# Recognition of a ferredoxin surface by an antibody Fv

The surface covered by the antibody, on a ferredoxin from Eubacteriales, was built largely from two cysteine-bearing loops and the helices beside them. It offered nonpolar proline, valine and isoleucine side chains and exposed backbone, along with several charged groups.

Target sequence: MKRLKFAKSKCIGCQLCAQACSAMHEGEYAPSKARIGIETYYDKGGELKYKDSFCILCGICKKQCPVDAISLEEHIIVDHDKCIGCGVCQRACPKKVIRIRDEKSYICDTCDGDPACVKICPQNALTFE

Starting Fv: VH: EVQLLESGGGLVQPGGSLRLSCAASGFTFDDYIMAWVRQAPGKGLEWVSRINGYTGAIHYADSVKGRFTISRDNSKNTLYLQMNSLRAEDTAVYYCAGATFLYNPYTGHPALLGANHWGQGTLVTVSS VL: DIQMTQSPSSLSASVGDRVTITCRASQSIHEILAWYQQKPGKAPKLLIYKASNLHTGVPSRFSGSGSGTEFSLTISGLQPDDFATYYCQQYKSKPWTFGQGTKVEIK

Folding the sequences together gives this model.
């Protein structure tokens, strides 16, 4: 099962991956609507640090969904007709990557096996393997 | 044991304001969807407002939107309903209600209950 | 909004009777429906969650069934304690909505 892999040593913090993700799924460049993320910050010593939010296909969200709206095939699939937006999957996600808006859960779907975030990364910090 | 206790009801003139409180014990709000549900005399149940403890999302019935505000204070374990610009049609018993998950003891799989916890209600009368 | 329509609005029955109350949703709610019992002057009490699951402490003479848009609550062997008003409620989508209620009265 292929998944997104992140090499933080190659990342320059440009945020193009999040922008490409939101553009692909929502038709706009809005980081809050991306289903992946990289947070950059400086620690107390002034060093640049990264916190990545990429789905690892662990399936915890599927196991914890009280209305069984989530399945795991080649990637996570959310049935938006069944989903009630309760937030259990978001709280349970160890990567903190799940978005809840308008009573629906939004989870990375790998762009159906052709991830835009991998294609746009200028430093090849993201792979799909 | 979960307990919900409403207070703050009373008689108020049209256009007035009132704040309802719901003191909760036996749980944390982070694990519940909390709601205010009202019932006019001799009428059925009407959902008024909801706050999701997992996401923080807040929703209102159209009949109260812009006039009522739901909030919570987790340090006091108390849910509030601020009611402004009250009208005669707001006269009702107001219930605090909570919905949570029941976990299967063998699999750990959750099932969302409907509102399984209710307070006794507090009467709000809007009259000249 | 998802409208919930109960039928009948009232019924009269005798102790020991089998009664069925129906609830229709204006669009699919899958099985995300609850039934409540309410007696005069009291708060509602959860009977059934997720269309067919009996809540803790509810007598086994109560049962629920249905999915999609059609649901029913059945009381088998009606008891004096069961004369009350019953409400269905969908909790799938905002706003949460109740049926108008069904009053069960002694004949």
């Amino acid at each position: 099962m292929k998944r997104l892999k992140f090499a933080k040593s190659k990342c320059i913090g440009c945020q193009l991956c999040a922008q490409a993700c939101s553009a692909m799924h929502e038709g706009e460049y809005a980081p809050s609507k991306a289903r992946i993320g990289i947070e950059t910050y400086y620690d107390k010593g002034g060093e640049l640090k990264y916190k990545d939010s990429f789905c690892i296909l662990c399936g915890i969200c599927k196991k914890q969904c009280p209305v069984d709206a989530i399945s795991l095939e080649e990637h996570i699939i959310v049935d938006h007709d069944k989903c009630i937006g309760c937030g259990v999957c978001q709280r349970a996600c160890p990567k903190k990557v799940i978005r809840i808006r308008d009573e629906k859960s939004y989870i990375c779907d790998t762009c159906d096996g052709d991830p835009a975030c991998v294609k746009i990364c200028p430093q090849n910090a993201l792979t799909f393997e | 044991e979960v307990q919900l206790l409403e207070s703050g009801g009373g008689l108020v003139q049209p256009g007035g304001s009132l704040r309802l409180s719901c003191a909760a014990s036996g749980f944390t709000f982070d694990d519940y969807i909390m709601a205010w549900v009202r019932q006019a005399p001799g009428k059925g149940l009407e959902w008024v407002s909801r706050i999701n403890g997992y996401t923080g999302a807040i929703h209102y019935a159209d009949s109260v939107k812009g006039r009522f505000t739901i909030s919570r204070d987790n340090s006091k374990n108390t849910l509030y309903l601020q009611m402004n610009s009250l009208r005669a049609e707001d006269t009702a018993v107001y219930y605090c209600a909570g919905a949570t998950f029941l976990y299967n003891p063998y699999t750990g799989h959750p099932a969302l209950l409907g509102a399984n916890h209710w307070g006794q209600g507090t009467l709000v009368t809007v009259s000249s | 909004d998802i409208q919930m329509t109960q039928s009948p609005s009232s019924l009269s029955a005798s102790v020991g009777d089998r009664v069925t109350i129906t609830c229709r949703a204006s669009q699919s709610i899958h099985e995300i429906l609850a039934w409540y019992q309410q007696k005069p002057g009291k708060a509602p009490k959860l009977l059934i969650y997720k269309a067919s699951n009996l809540h803790t402490g509810v007598p086994s003479r109560f049962s629920g069934s249905g999915s999609g848009t059609e649901f029913s609550l059945t009381i088998s062997g009606l008891q004096p304690d069961d004369f009350a008003t019953y409400y269905c409620q969908q909790y799938k989508s905002k706003p949460w909505t109740f049926g108008q209620g069904t009053k069960v009265e002694i004949k």

Residues are numbered sequentially along each chain, not by an antibody convention, and binder residues are marked heavy or light. All structures and binding changes described here were computed, not measured.

At the start, heavy CDR-H1 and CDR-H2 converged on target Arg91, while CDR-H3 lay across target Lys63 to Pro66. The light chain reached target Val67, Asp81 and Glu103. Each mutant was compared with the incumbent, the best design up to that point.

## Heavy P110R

Evaluating heavy P110R suggested better binding to the target. Heavy Pro110, in CDR-H3, had rested against target Gln64 and Pro66. Arginine gave up Pro66 but kept the packing on Gln64, hydrogen-bonded to it and reached target Val88. Its length and donor groups, which proline lacks, probably accounted for the gain. The substitution was carried forward.

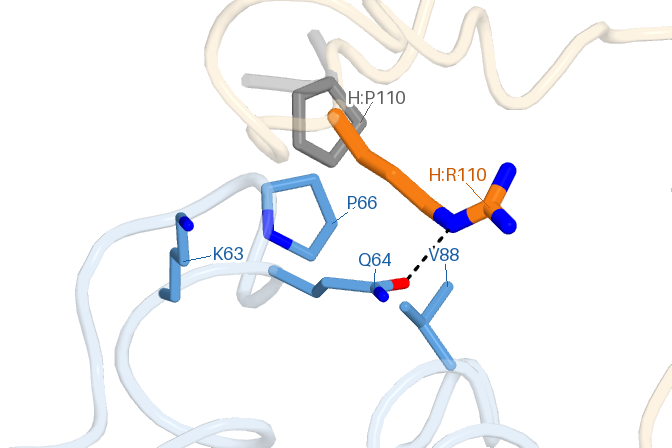
Heavy P110R, with the old side chain gray, the new one orange, and target Lys63, Gln64, Pro66 and Val88 blue. These views use one predicted model apiece and draw its polar contacts as dashes; the text follows the consensus of the predictions, so the two can differ.

## Heavy T55F and light H30Q

According to the prediction, heavy T55F with light H30Q made the binder far worse at holding the target. Heavy Thr55, in CDR-H2, had touched target Ile100, while light His30, in CDR-L1, had hydrogen-bonded to target Asp81 and lain against Lys82. The mutant could not be placed reliably on the target, so its contacts were unknown and neither substitution could be singled out. Both were dropped.

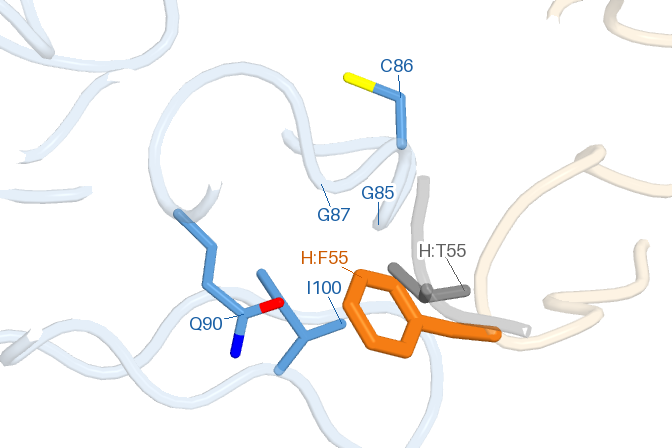
Heavy T55F beside target Gly85, Cys86, Gly87, Gln90 and Ile100.

## Heavy R110H

Introducing heavy R110H decreased the predicted affinity. Histidine preserved arginine's contacts with target Gln64 and Val88 and even added a hydrogen bond to the Gln64 backbone. Elsewhere, the backbone of heavy Gly53 lost its bond to target Arg91. That loss, or histidine's shorter reach and weaker charge, may have outweighed the extra bond. Arginine stayed.

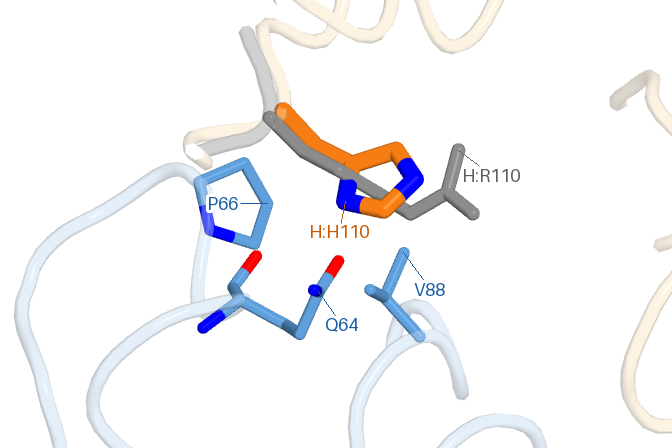
Heavy R110H with target Gln64, Pro66 and Val88.

## Heavy T28N and L112F

In the model, binding after heavy T28N and L112F rose above that of the incumbent. Heavy position 28, in CDR-H1, made no lasting contact in either form. In CDR-H3, heavy Leu112 had packed against target Pro66, and phenylalanine extended to Ile84 as well. Heavy His109 gained packing on target Lys63, although light His30 and Lys94 each lost a hydrogen bond. Broader nonpolar coverage was a plausible cause, but the substitutions were not tested separately. Both were kept.

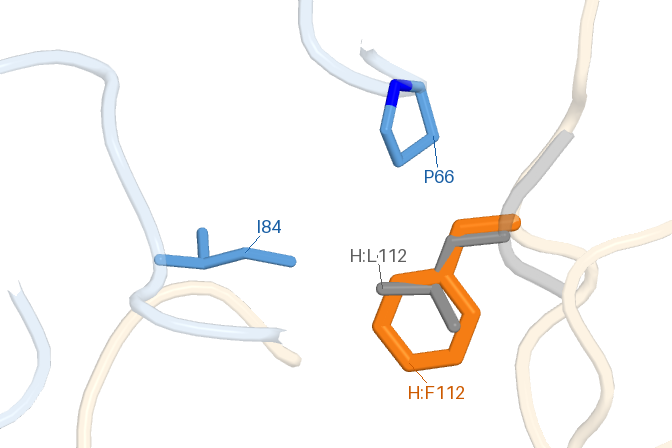
Heavy L112F with target Pro66 and Ile84.

## Heavy G108P and F112I

The calculation for heavy G108P with F112I suggested much poorer binding. Isoleucine still met target Pro66 and Ile84. Heavy Gly108 had grazed target Lys63 and Gln64, whereas proline grazed only Lys63, and light Lys50 lost a salt bridge to target Asp68. Proline may have forced an unsuitable backbone shape on CDR-H3, though removing the aromatic ring could also have mattered. The incumbent stood.

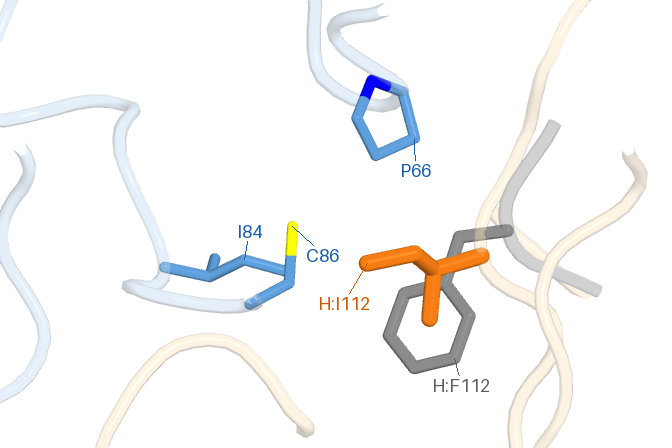
Heavy F112I near target Pro66, Ile84 and Cys86.

## Heavy N52F

Heavy N52F was predicted to leave the binder far less able to hold the target. Heavy Asn52, in CDR-H2, had hydrogen-bonded to the backbone of target Cys86. Phenylalanine lay against Gly85 and Cys86 but could not make that bond, and heavy Asp30 and Gly53 both lost their backbone bonds to target Arg91. The ring seemed to disturb a polar network that a small amide suited. Asparagine was retained.

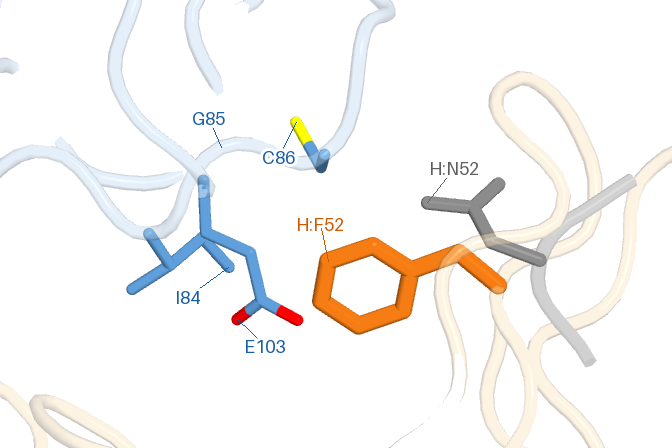
Heavy N52F among target Ile84, Gly85, Cys86 and Glu103.

## Heavy G108W

Putting heavy G108W into the binder left its computed affinity about the same. Tryptophan packed against target Lys63, which glycine had only brushed, but neighbouring heavy His109 lost its own packing there. One contact apparently replaced another, and the substitution was not adopted.

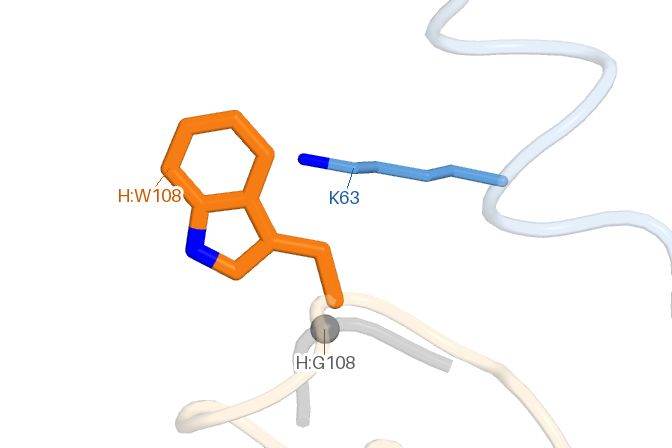
Heavy G108W beside target Lys63.

## Light K94R

Modelled binding after light K94R moved neither clearly up nor down. Light Lys94, in CDR-L3, had scarcely reached target Glu103, whereas arginine packed against it and formed a salt bridge. The cost of stripping water from the charges may have offset their attraction. Lysine remained.

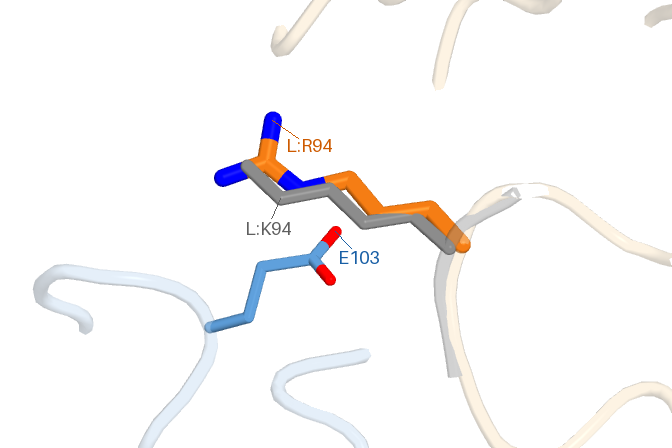
Light K94R beside target Glu103.

## Heavy Y54F

Assessment of heavy Y54F suggested essentially unchanged binding. Either ring at this CDR-H2 position covered target Gly87, Val88 and Arg91, implying that the hydroxyl contributed little. Heavy His109 and Phe112 lost packing on target Lys63 and Pro66, respectively, without evident cost. The incumbent kept tyrosine.

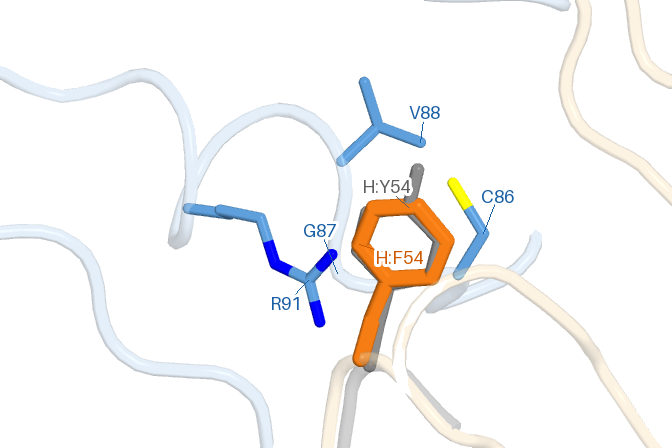
Heavy Y54F with target Cys86, Gly87, Val88 and Arg91.

## Heavy R110P and F112L

By the prediction, heavy R110P with F112L made the binder worse at holding the target. Both restored starting residues. Proline returned to target Pro66 but gave up the Gln64 hydrogen bond and the Val88 contact, while leucine only skimmed target Pro66 and Ile84. Hydrogen bonds regained by heavy His109 and light His30 did not compensate. The result was consistent with larger side chains fitting here, and heavy Arg110 and Phe112 stayed.

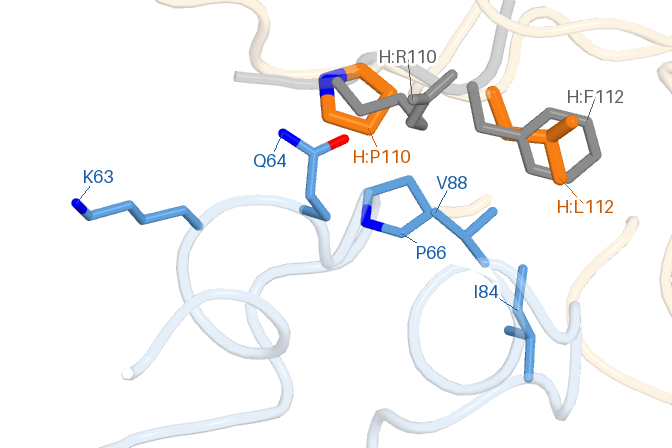
Heavy R110P and F112L with target Lys63, Gln64, Pro66, Ile84 and Val88.

## Heavy T55V

Introducing heavy T55V sharply decreased the expected affinity. Threonine had packed against target Ile100, but no dependable bound arrangement emerged with valine. The two are nearly the same size, differing by a methyl in place of a hydroxyl, so bulk was an unlikely explanation. The hydroxyl may have supported the loop's shape or hydration, although the contacts did not establish this. Threonine was kept.

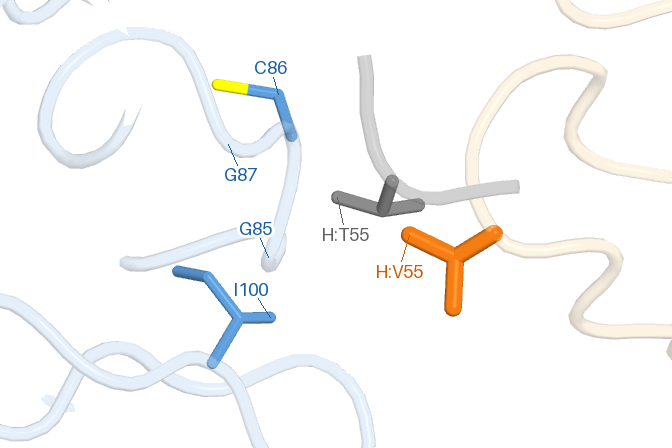
Heavy T55V near target Gly85, Cys86, Gly87 and Ile100.

## Light Y91L

Per the model, light Y91L moved binding upward from the incumbent. Tyrosine and leucine at this CDR-L3 position both made only glancing contact with target Ile84, and heavy Phe112 lost its packing on target Pro66. These contacts did not explain the gain. The mutant became the incumbent.

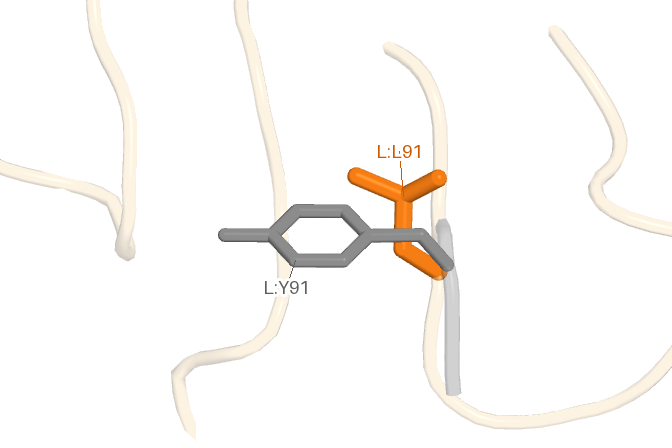
Light Y91L, with no target residue close enough to be drawn.

## Heavy Y54D and T55Y

Evaluating heavy Y54D with T55Y suggested far poorer binding. The original pair had covered target Gly87, Val88, Arg91 and Ile100, and the mutant yielded no trustworthy complex. Trading a ring for a carboxylate may have cost packing, but heavy Thr55 was also replaced, and its change to valine alone had been very damaging. Neither substitution was retained.

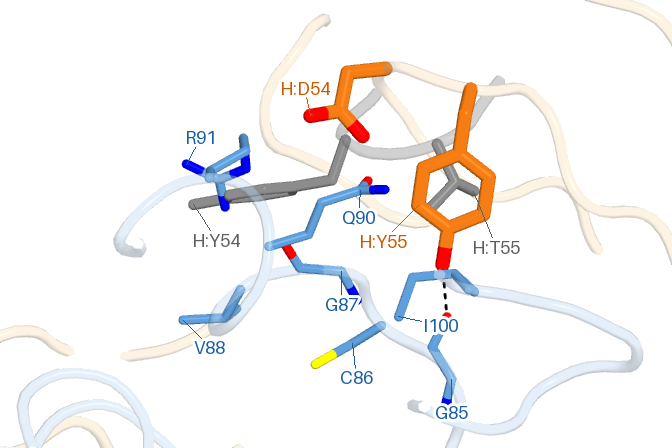
Heavy Y54D and T55Y with target residues including Gly87, Val88, Arg91 and Ile100.

## Heavy Y103F

According to the prediction, heavy Y103F made the binder no better or worse at holding the target. Both side chains at this CDR-H3 position leaned on target Gln64, so the ring appeared sufficient for that contact. The incumbent was unchanged.

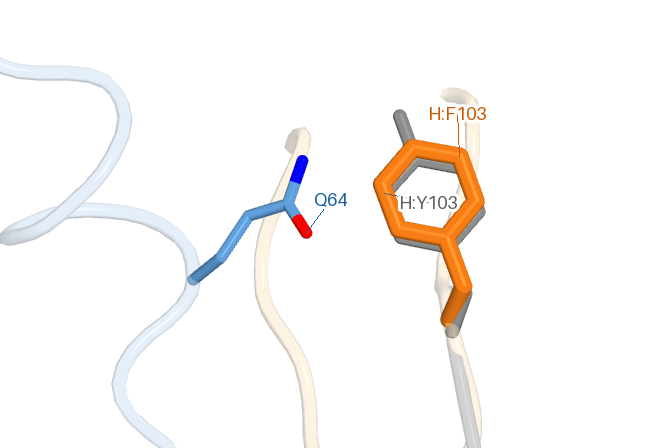
Heavy Y103F beside target Gln64.

## Heavy Y103F and light P95V

Introducing heavy Y103F together with light P95V increased the predicted affinity. The ring again met target Gln64, while light position 95, in CDR-L3, had no persistent target contact before or after. Light His30 regained its bond to the target Asp81 backbone, and light Lys94 packed on target Glu103. Light Lys92, however, lost a salt bridge to Asp81 and approached the like charge of target Lys104.

Because heavy Y103F alone had been neutral, the gain pointed to light P95V, by itself or in combination, perhaps through a repositioned loop. Both substitutions were kept.

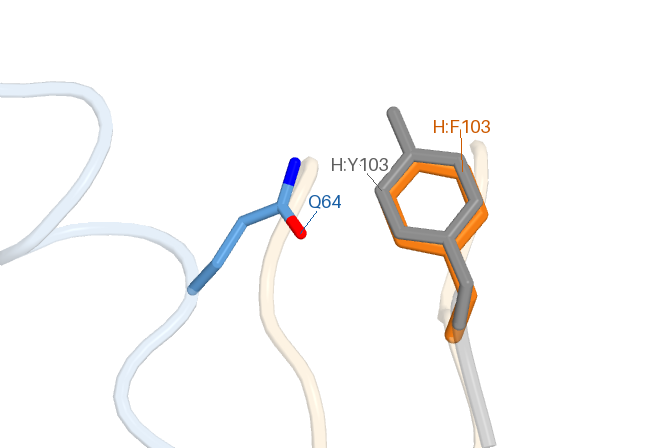
Heavy Y103F in the double mutant, with target Gln64.

## The resulting design

The last mutant was the best overall and was predicted to bind far better than the starting Fv, with a confidently modelled interface. It carried heavy T28N, Y103F, P110R and L112F, and light Y91L and P95V.

Final Fv: VH: EVQLLESGGGLVQPGGSLRLSCAASGFNFDDYIMAWVRQAPGKGLEWVSRINGYTGAIHYADSVKGRFTISRDNSKNTLYLQMNSLRAEDTAVYYCAGATFLFNPYTGHRAFLGANHWGQGTLVTVSS VL: DIQMTQSPSSLSASVGDRVTITCRASQSIHEILAWYQQKPGKAPKLLIYKASNLHTGVPSRFSGSGSGTEFSLTISGLQPDDFATYYCQQLKSKVWTFGQGTKVEIK

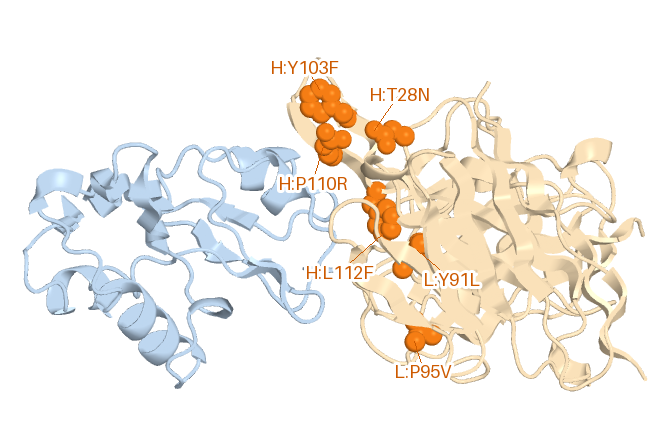
The whole final complex, with the target pale blue, the binder pale orange and side chains that differ from the start as orange spheres.

## What the target asked of a binder

The predictions favored small polar residues at heavy 52 and 55: asparagine to bond with the target Cys86 backbone and threonine beside Ile100. Between them, either tyrosine or phenylalanine at heavy 54 covered target Val88 and Arg91. Salt bridges from heavy Asp31, heavy Arg50 and light Lys50 to target Arg91, Glu103 and Asp68, respectively, also supported the final interface, though these positions were never varied.

In CDR-H3, the preferred designs had arginine at heavy 110 against target Gln64, with aromatic rings at heavy 101, 103 and 112. Light Leu91 and Val95 were favored despite little direct contact, the latter tested only alongside heavy Phe103.

The predictions argued against replacing heavy Thr55, placing a bulky ring at heavy 52, using histidine or proline at heavy 110, or combining heavy Pro108 with Ile112. An added contact at heavy 108 or light 94 was not in itself enough to improve predicted binding.